Redesigning a minibinder against odorant-binding protein 16

A tryptophan, with a broad aromatic face and a ring nitrogen able to donate a hydrogen bond, sat on one of the helices of the target, odorant-binding protein 16 from Mirini.

Target sequence: MKRLVFVLFTLCSLQWVSGITDELKQKAQAARLTCKQQVGLSDKEFNDWVKGIALPTTDGGTCCEVCACWMRELGYLTGGRVNLENMKAVNAQKWNNLAYVELGNKIDALCSDRVLQTGRKECEIAVDFRKCKTELIQQFGGPPKPGST

The starting minibinder, 73 residues long: SEEEAEERREIADDIRDFARANGIDPEKAERAIERLFRFADEQGLTVEEVLQEAEDRFDGPALIFILRLLAAK

A model of the two together, with the target as the first chain:
Amino acid sequence: MKRLVFVLFTLCSLQWVSGITDELKQKAQAARLTCKQQVGLSDKEFNDWVKGIALPTTDGGTCCEVCACWMRELGYLTGGRVNLENMKAVNAQKWNNLAYVELGNKIDALCSDRVLQTGRKECEIAVDFRKCKTELIQQFGGPPKPGST
Amino acid sequence: SEEEAEERREIADDIRDFARANGIDPEKAERAIERLFRFADEQGLTVEEVLQEAEDRFDGPALIFILRLLAAK
């Protein structure tokens, strides 16, 4: 009885599972399927991407086409530029915790400022933007641990 | 199930390969695998579902961030 009640309270208080909205999950699933088809990903490349293990790369050894497609489908790229307003709206769907939403917004704004966008292909912007986000996420301490409040 | 257990073995091998390719300490990779499977069990999710949610939140290969998160003190 007490062990079951403790487990239920722990599950109810976990932010990891309940923080991301169903709308964002569905949009992300649709984006992956669209990008699989548009880029022509193999089943292995797609499954590795879905599992979060690796991004598909092209002959240039970068995620150029996949990363640009992903950003377009989520609204992160509009009119050939990074769209910070759309990214903020998505970040609000990723976490219940405002501090993590604000951290995501800060990282996106810093990377939008650092990445050269004018006169460049969306593909090149997407690769550089992703590299910048990865670096800043590691610098700022990354995501919360499971069970953190 | 036998299918879920096979998927876990495949995912563990993928994580080990990723760790090797990226110079991540093998002992940290094994601890991250164990913690990932335990976390999935605690959430009532498959490991694939956990990884997909991490990918959705981090907009890309979440594995480095998961390994860092789950292996940290």
């Amino acid at each position: 009885m007490k062990r079951l009640v403790f487990v239920l309270f722990t599950l109810c208080s976990l932010q990891w599972v309940s923080g991301i909205t169903d709308e964002l999950k569905q949009k992300a699933q649709a984006a992956r399927l669209t990008c699989k088809q548009q880029v022509g990903l193999s089943d292995k490349e797609f499954n590795d991407w879905v599992k979060g293990i690796a991004l598909p790369t092209t002959d240039g050894g970068t995620c150029c086409e996949v990363c640009a497609c992903w950003m377009r489908e989520l609204g992160y790229l509009t009119g050939g530029r990074v769209n910070l307003e759309n990214m903020k709206a998505v970040n609000a769907q990723k976490w219940n915790n405002l501090a993590y939403v604000e951290l995501g917004n800060k990282i996106d704004a810093l990377c939008s400022d650092r990445v050269l966008q004018t006169g460049r292909k969306e593909c090149e912007i997407a690769v550089d933007f992703r590299k910048c986000k990865t670096e800043l996420i590691q610098q700022f301490g990354g995501p919360p641990k499971p069970g953190s409040t | 199930s036998e299918e879920e257990a096979e998927e876990r073995r495949e995912i563990a091998d993928d994580i080990r390969d990723f760790a090797r390719a990226n110079g991540i300490d093998p002992e940290k990779a094994e601890r991250a695998i164990e913690r990932l499977f335990r976390f999935a069990d605690e959430q009532g999710l498959t490991v694939e579902e956990v990884l997909q949610e991490a990918e959705d939140r981090f907009d890309g290969p979440a594995l480095i961030f998961i390994l860092r998160l789950l292996a940290a003190k």

All structures and binding outcomes here were computed predictions, and none was measured in an experiment. Each variant was built on and compared with the best design so far, called the template. Mutations always refer to the binder.

1. G60F put an aromatic ring in the loop between the binder's third and fourth helices. The starting design had no reliable placement on the target, so the glycine had no assignable partners. Predicted binding stayed about the same. The placement remained uncertain, and the glycine was kept.

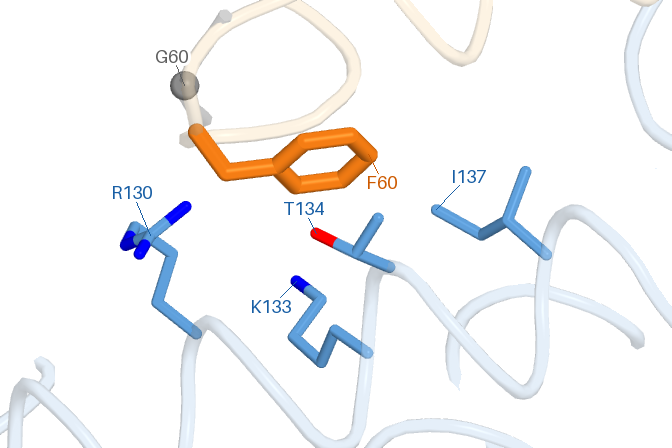
G60F near target Arg130, Lys133, Thr134 and Ile137, with the old residue in gray, the new one in orange and target residues in blue. Only one of the repeated predictions is pictured each time, with dashes for its possible hydrogen bonds; the text counts only contacts that most of the models share.

2. D59Q exchanged an aspartate in the same loop, also without defined partners, for a longer, neutral amide. The variant came out behind in the prediction and was dropped. The negative charge may have mattered, but there were no trustworthy contacts to show how.

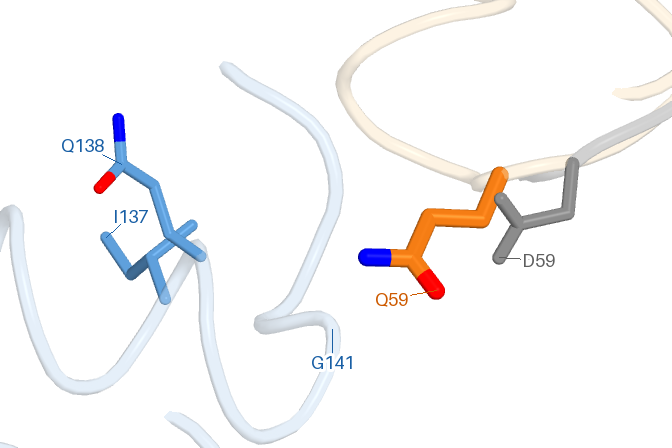
D59Q near target Ile137, Gln138 and Gly141, with the template overlaid on the variant's pose.

3. V50M and R57I lengthened one hydrophobic side chain in the third helix and replaced a positive charge with a branched hydrocarbon. Neither original residue had known contacts. The pair was predicted to bind worse and was discarded. With no settled pose, the loss had no structural explanation.

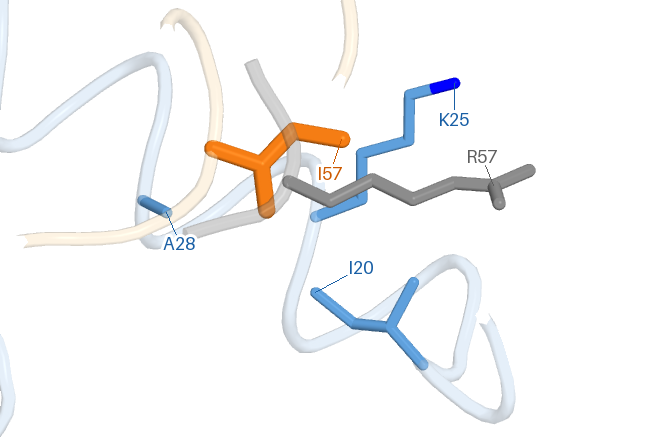
R57I near target Ile20, Lys25 and Ala28, with the template overlaid on the variant's pose.

4. E53D shortened an acid in the third helix, and R68Q removed a charge from the fourth, both at positions without established partners. The prediction was essentially unchanged, so the template stayed. Binder Asp53 only grazed target Trp16, Val17, Ile20 and Lys25, while binder Gln68 brushed target Gln138, probably too lightly to matter.

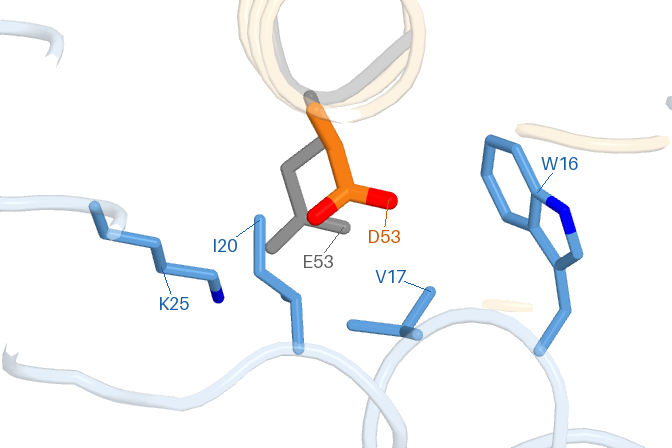
E53D beside target Trp16, Val17, Ile20 and Lys25.

5. F39Y added a hydroxyl to a ring in the second helix whose target neighbours were undefined. The variant finished about level with the template and was set aside. The extra hydrogen-bonding group brought no dependable docking.

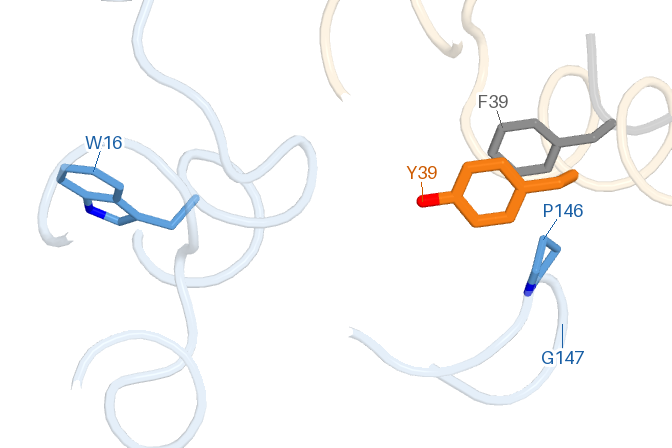
F39Y with target Trp16, Pro146 and Gly147.

6. F18L removed a ring from the first helix, while E48R reversed a charge and Q52N shortened an amide in the third. None of the old residues had reliable contacts. Together they made no appreciable difference to predicted binding. The pose stayed unresolved, and none was retained.

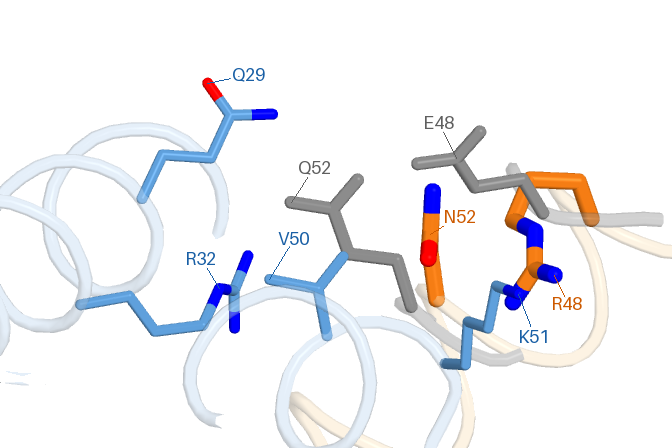
Q52N and E48R with target Gln29, Arg32, Val50 and Lys51.

7. L51M in the third helix was combined with D59G and G60F in the loop, again at positions with no assignable partners. This combination fell behind in the prediction and was rejected. It had no clear pose either, though it shared the loss of binder Asp59 with variant 2.

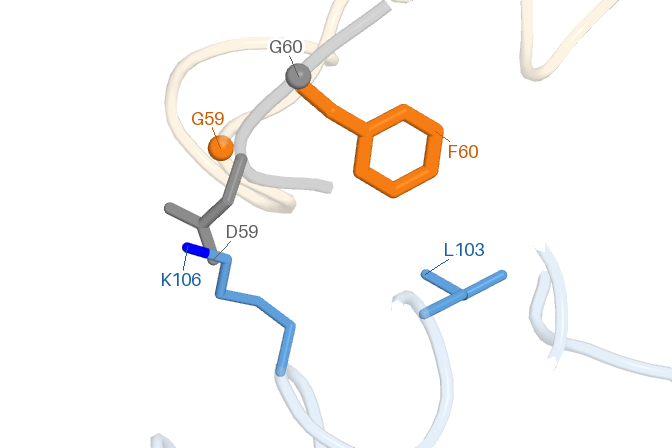
D59G and G60F near target Leu103 and Lys106, with the template overlaid on the variant's pose.

8. A62D and R68L added an acid to the fourth helix and traded its arginine for a hydrophobic residue, where no contacts had been established. Predicted binding worsened, and both were dropped. The docking was too uncertain to suggest why.

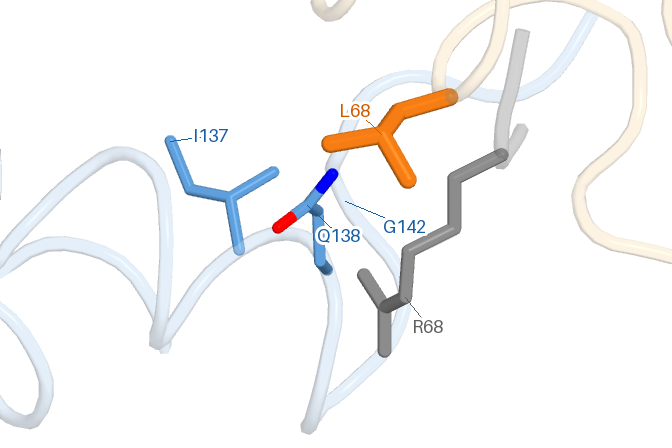
R68L near target Ile137, Gln138 and Gly142, with the template overlaid on the variant's pose.

9. E55N replaced a third-helix glutamate, which had no defined partners, with a shorter, neutral amide. The variant came out ahead in the prediction and became the template. The binder now adopted a credible pose, in which its Asn55 hydrogen-bonded to the backbone of target Trp49 and rested against target Gly52. This patch probably suited an uncharged side chain better than a carboxylate, which is costly to remove from water.

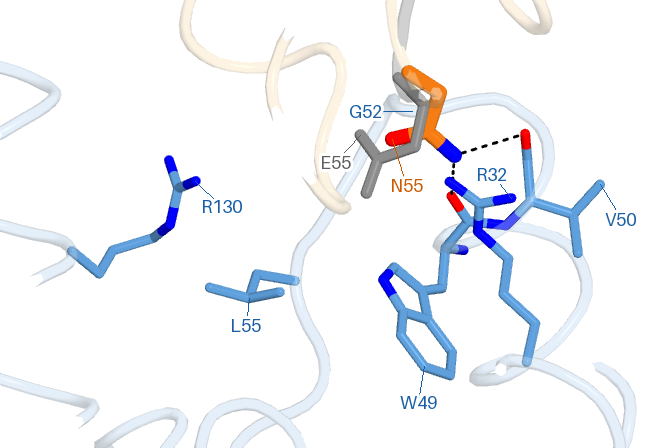
E55N among target Arg32, Trp49, Val50, Gly52, Leu55 and Arg130.

10. L63F enlarged a fourth-helix leucine that shared a main-chain hydrogen bond with target Gly52. The modelled interface was about as good as before, and the leucine stayed. The ring lay against target Gly52 and Ile53, and binder Arg68 reached target Gln138, but the hydrogen bond disappeared. Gains and losses may have cancelled.

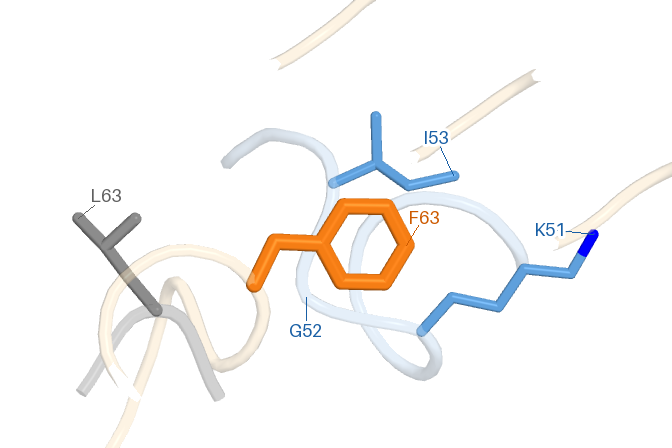
L63F beside target Lys51, Gly52 and Ile53, with the template overlaid on the variant's pose.

11. D59Y, A62S and L69F altered the loop and fourth helix. Binder Asp59 had formed salt bridges with target Lys94 and Lys133, contacted Trp70, hydrogen-bonded to Tyr76 and used its backbone to bond with Arg130. Binder Ala62 had shared a main-chain hydrogen bond with target Gly52, and binder Leu69 had touched target Pro146. The variant was predicted to bind worse and was discarded. It no longer docked reliably, plausibly because the aspartate's network was gone, although the other mutations could have contributed.

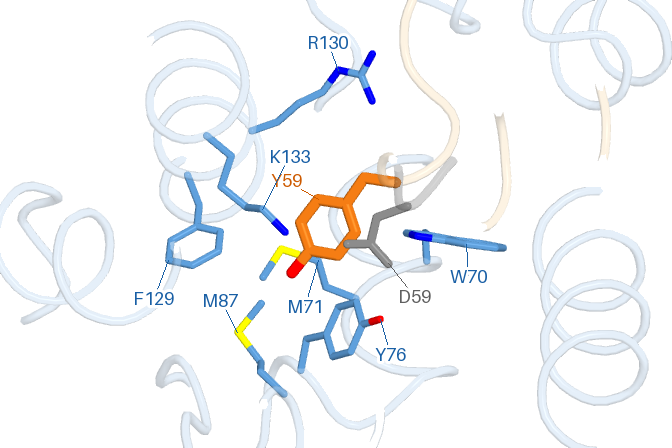
D59Y among target Trp70, Met71, Tyr76, Met87, Phe129, Arg130 and Lys133.

12. D59Y alone replaced the aspartate that linked target Lys94, Lys133 and Tyr76. It came out far behind in the prediction, leaving the template unchanged. This mutation was enough to unsettle the pose. A bulky, neutral tyrosine presumably could not stand in for a compact negative charge between the lysines.

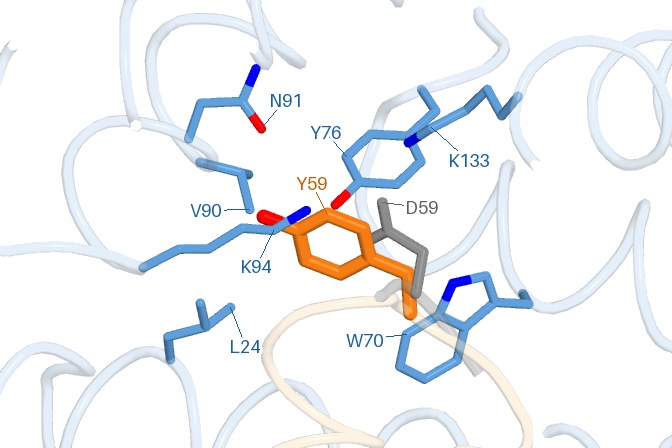
D59Y among target Leu24, Trp70, Tyr76, Val90, Asn91, Lys94 and Lys133, with the variant overlaid on the template's pose.

13. R57L and I64L changed the third and fourth helices. Binder Arg57 had lain against target Trp16, Ile20 and Trp95 and hydrogen-bonded to the backbones of Trp16 and Lys94, while binder Ile64 had contacted target Thr134 and Ile137. The modelled interface improved greatly, and both mutations were carried forward. Binder Leu57 nestled against target Ile20, Lys94 and Trp95, keeping its own backbone bond to Lys94, whereas binder Leu64 had no consistent partner. The pose shifted, bringing binder Gln52, Glu53 and Pro61 to target Lys51, Ser18 and Trp49, respectively, and separating binder Asp14 from the like-charged target Asp48. A better hydrophobic match and less repulsion probably helped, but neither mutation was tested alone, and the similar R57I had not helped in the undocked variant 3.

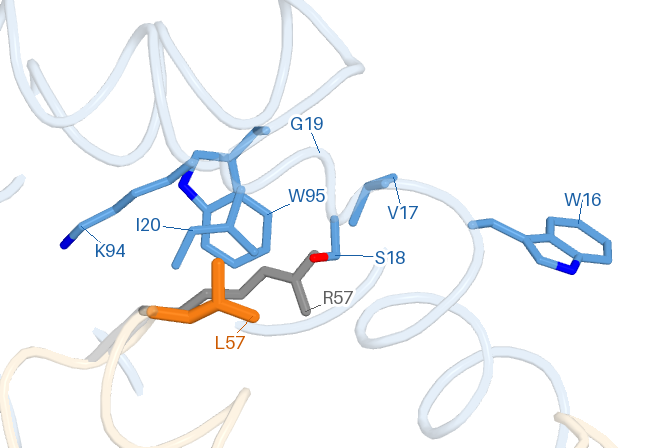
R57L beside target Trp16, Val17, Ile20, Lys94 and Trp95.

14. L51V and D56F in the third helix came with R68Q in the fourth. Binder Leu51 had skimmed target Lys51 and Gly52, binder Asp56 had touched target Ile20 and formed a salt bridge with Arg32, and binder Arg68 had lacked a steady partner. Predicted to bind better, this variant became the template. In a shifted pose, binder Phe56 met target Ile20, Leu24, Ala28, Trp70, Leu74, Val90 and Lys94. Binder Val51 remained peripheral, binder Gln68 leaned on target Gln138, and binder Asn55 traded its earlier contacts for target Val50. Burying a ring in this largely hydrophobic pocket may have outweighed the lost salt bridge, though the mutations' effects could not be separated.

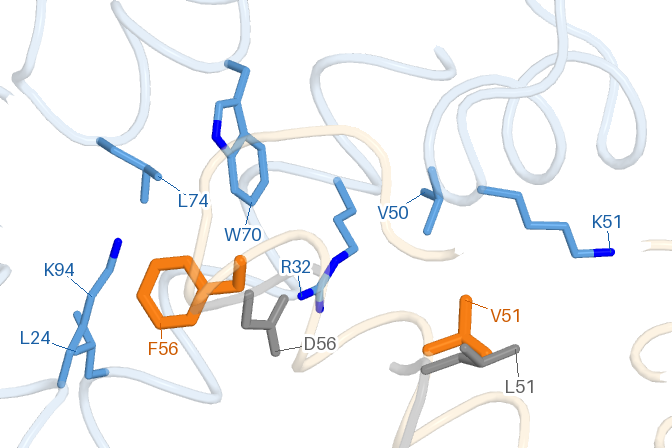
D56F and L51V with target Leu24, Arg32, Val50, Lys51, Trp70, Leu74 and Lys94.

15. P61F replaced the loop proline that rested on target Thr134. The modelled interface deteriorated sharply, and the proline was kept. No reliable pose remained. Proline's rigidity may have shaped the loop carrying binder Asp59, or the phenylalanine may simply have been too large.

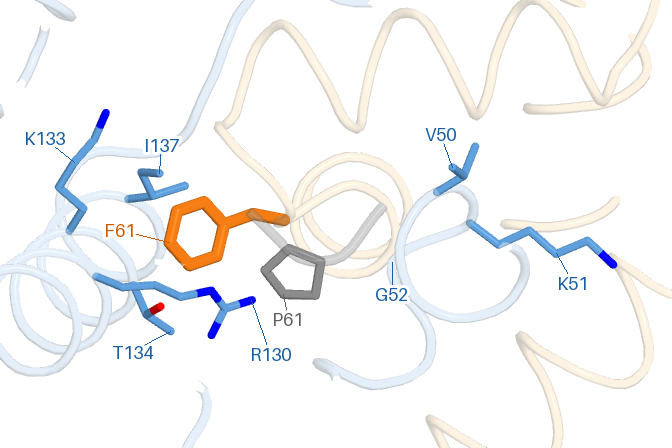
P61F with target Val50, Lys51, Gly52, Arg130, Lys133, Thr134 and Ile137.

16. N55F placed a ring at the third-helix asparagine, which by now touched only target Val50. The prediction put this variant ahead, and it became the template. Binder Phe55 pressed against target Trp49, Val50 and Trp70, and binder Ala72 reached target Pro143. The neighbouring binder Phe56 gave up target Ile20 and Leu24 for Gln29. The progression from glutamate to asparagine to phenylalanine suggested that shedding the charge helped here, and that aromatic packing against the tryptophans helped further.

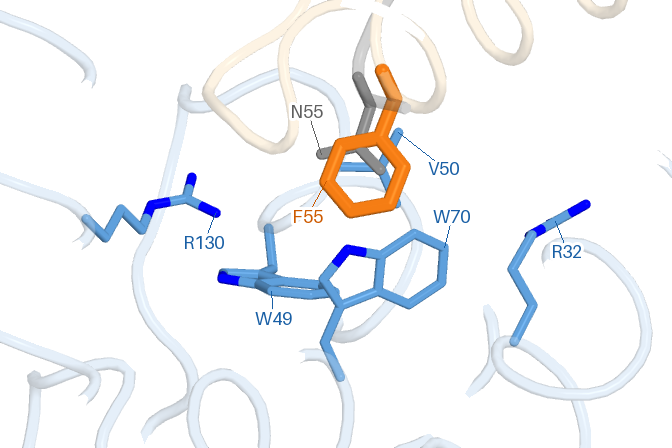
N55F among target Arg32, Trp49, Val50, Trp70 and Arg130.

17. L57E put an acid where the third-helix leucine met target Ile20, Lys94 and Trp95, and F65V shrank the fourth-helix residue covering target Thr134 and Ile137. The pair was predicted to bind worse and was not kept. Binder Glu57 retained the backbone bond to target Lys94 and contact with Ile20 and Trp95, while binder Val65 scarcely reached target Ile137. A charge in hydrophobic surroundings, lost packing, or both could have been responsible.

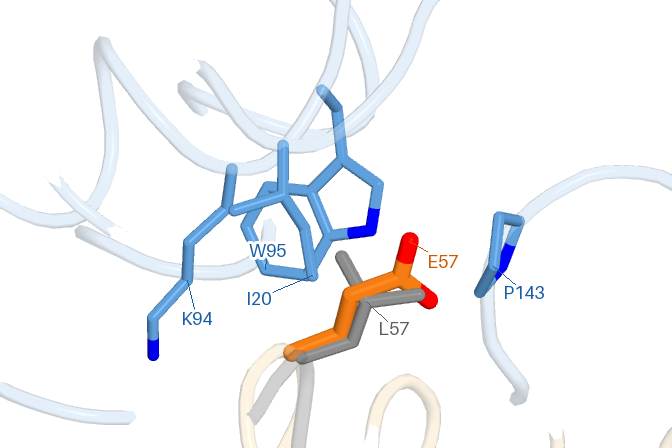
L57E beside target Ile20, Lys94, Trp95 and Pro143.

18. D59F and L64N made a loop position aromatic and a fourth-helix position polar. Binder Asp59 had hydrogen-bonded to target Trp70 and Tyr76 and paired with Lys94 and Lys133, while binder Leu64 had come to rest on target Gln138. The variant fell far behind in the prediction and was rejected. Binder Phe59 found target Cys67, Trp70, Met71 and Arg130, and binder Asn64 made only glancing contact with target Lys51 and Gln138. The new packing apparently could not replace the polar network, consistent with variant 12, although L64N may have added to the loss.

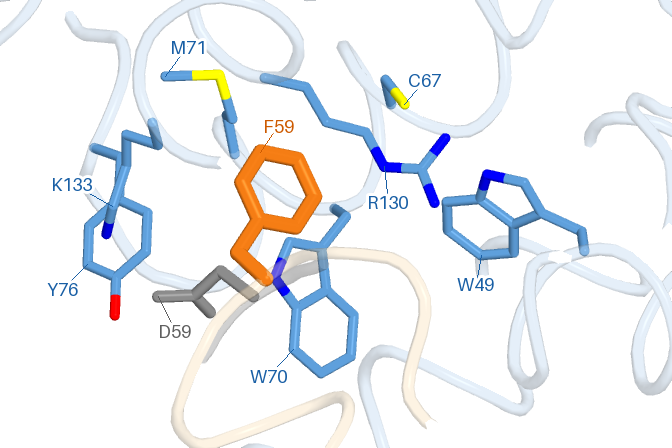
D59F among target Trp49, Cys67, Trp70, Met71, Tyr76, Arg130 and Lys133.

The best design overall was variant 16: SEEEAEERREIADDIRDFARANGIDPEKAERAIERLFRFADEQGLTVEEVVQEAFFLFDGPALLFILQLLAAK

It differed from the start by L51V, E55F, D56F, R57L, I64L and R68Q. It was predicted to bind far better, with a confidently modelled interface.

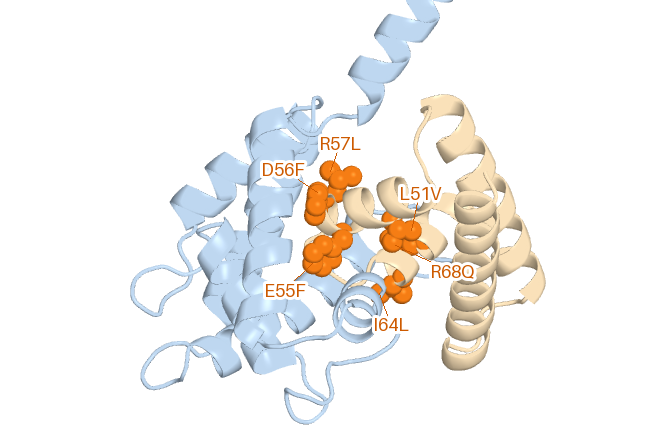
The final complex, with the target in pale blue, the binder in pale orange and the side chains that differ from the start as orange spheres.

The predictions favored a binder with a hydrophobic end to its third helix, followed by an acidic anchor. Binder positions 55 and 56 did best with aromatic rings against target Trp70, the first also meeting Trp49 and Val50 and the second Ala28 and Gln29. Binder Leu57 and Phe58 covered target Trp95. The anchor was binder Asp59, held by target Lys94, Lys133, Trp70 and Tyr76, and every variant that replaced it came out behind.

Beyond this core, the favored design kept its Pro61 on target Thr134, bonded the backbone of its Ala62 and Leu63 to target Val50 and Lys51, and set its Phe65 and Gln68 along the target helix bearing Ile137 and Gln138. Single mutations supported the preferences at binder positions 55, 59 and 61, while the others rested on combined changes or contacts alone. The predictions argued against an acid at 55, an aromatic ring at 59 or 61, and an acid at 57 combined with a smaller side chain at 65.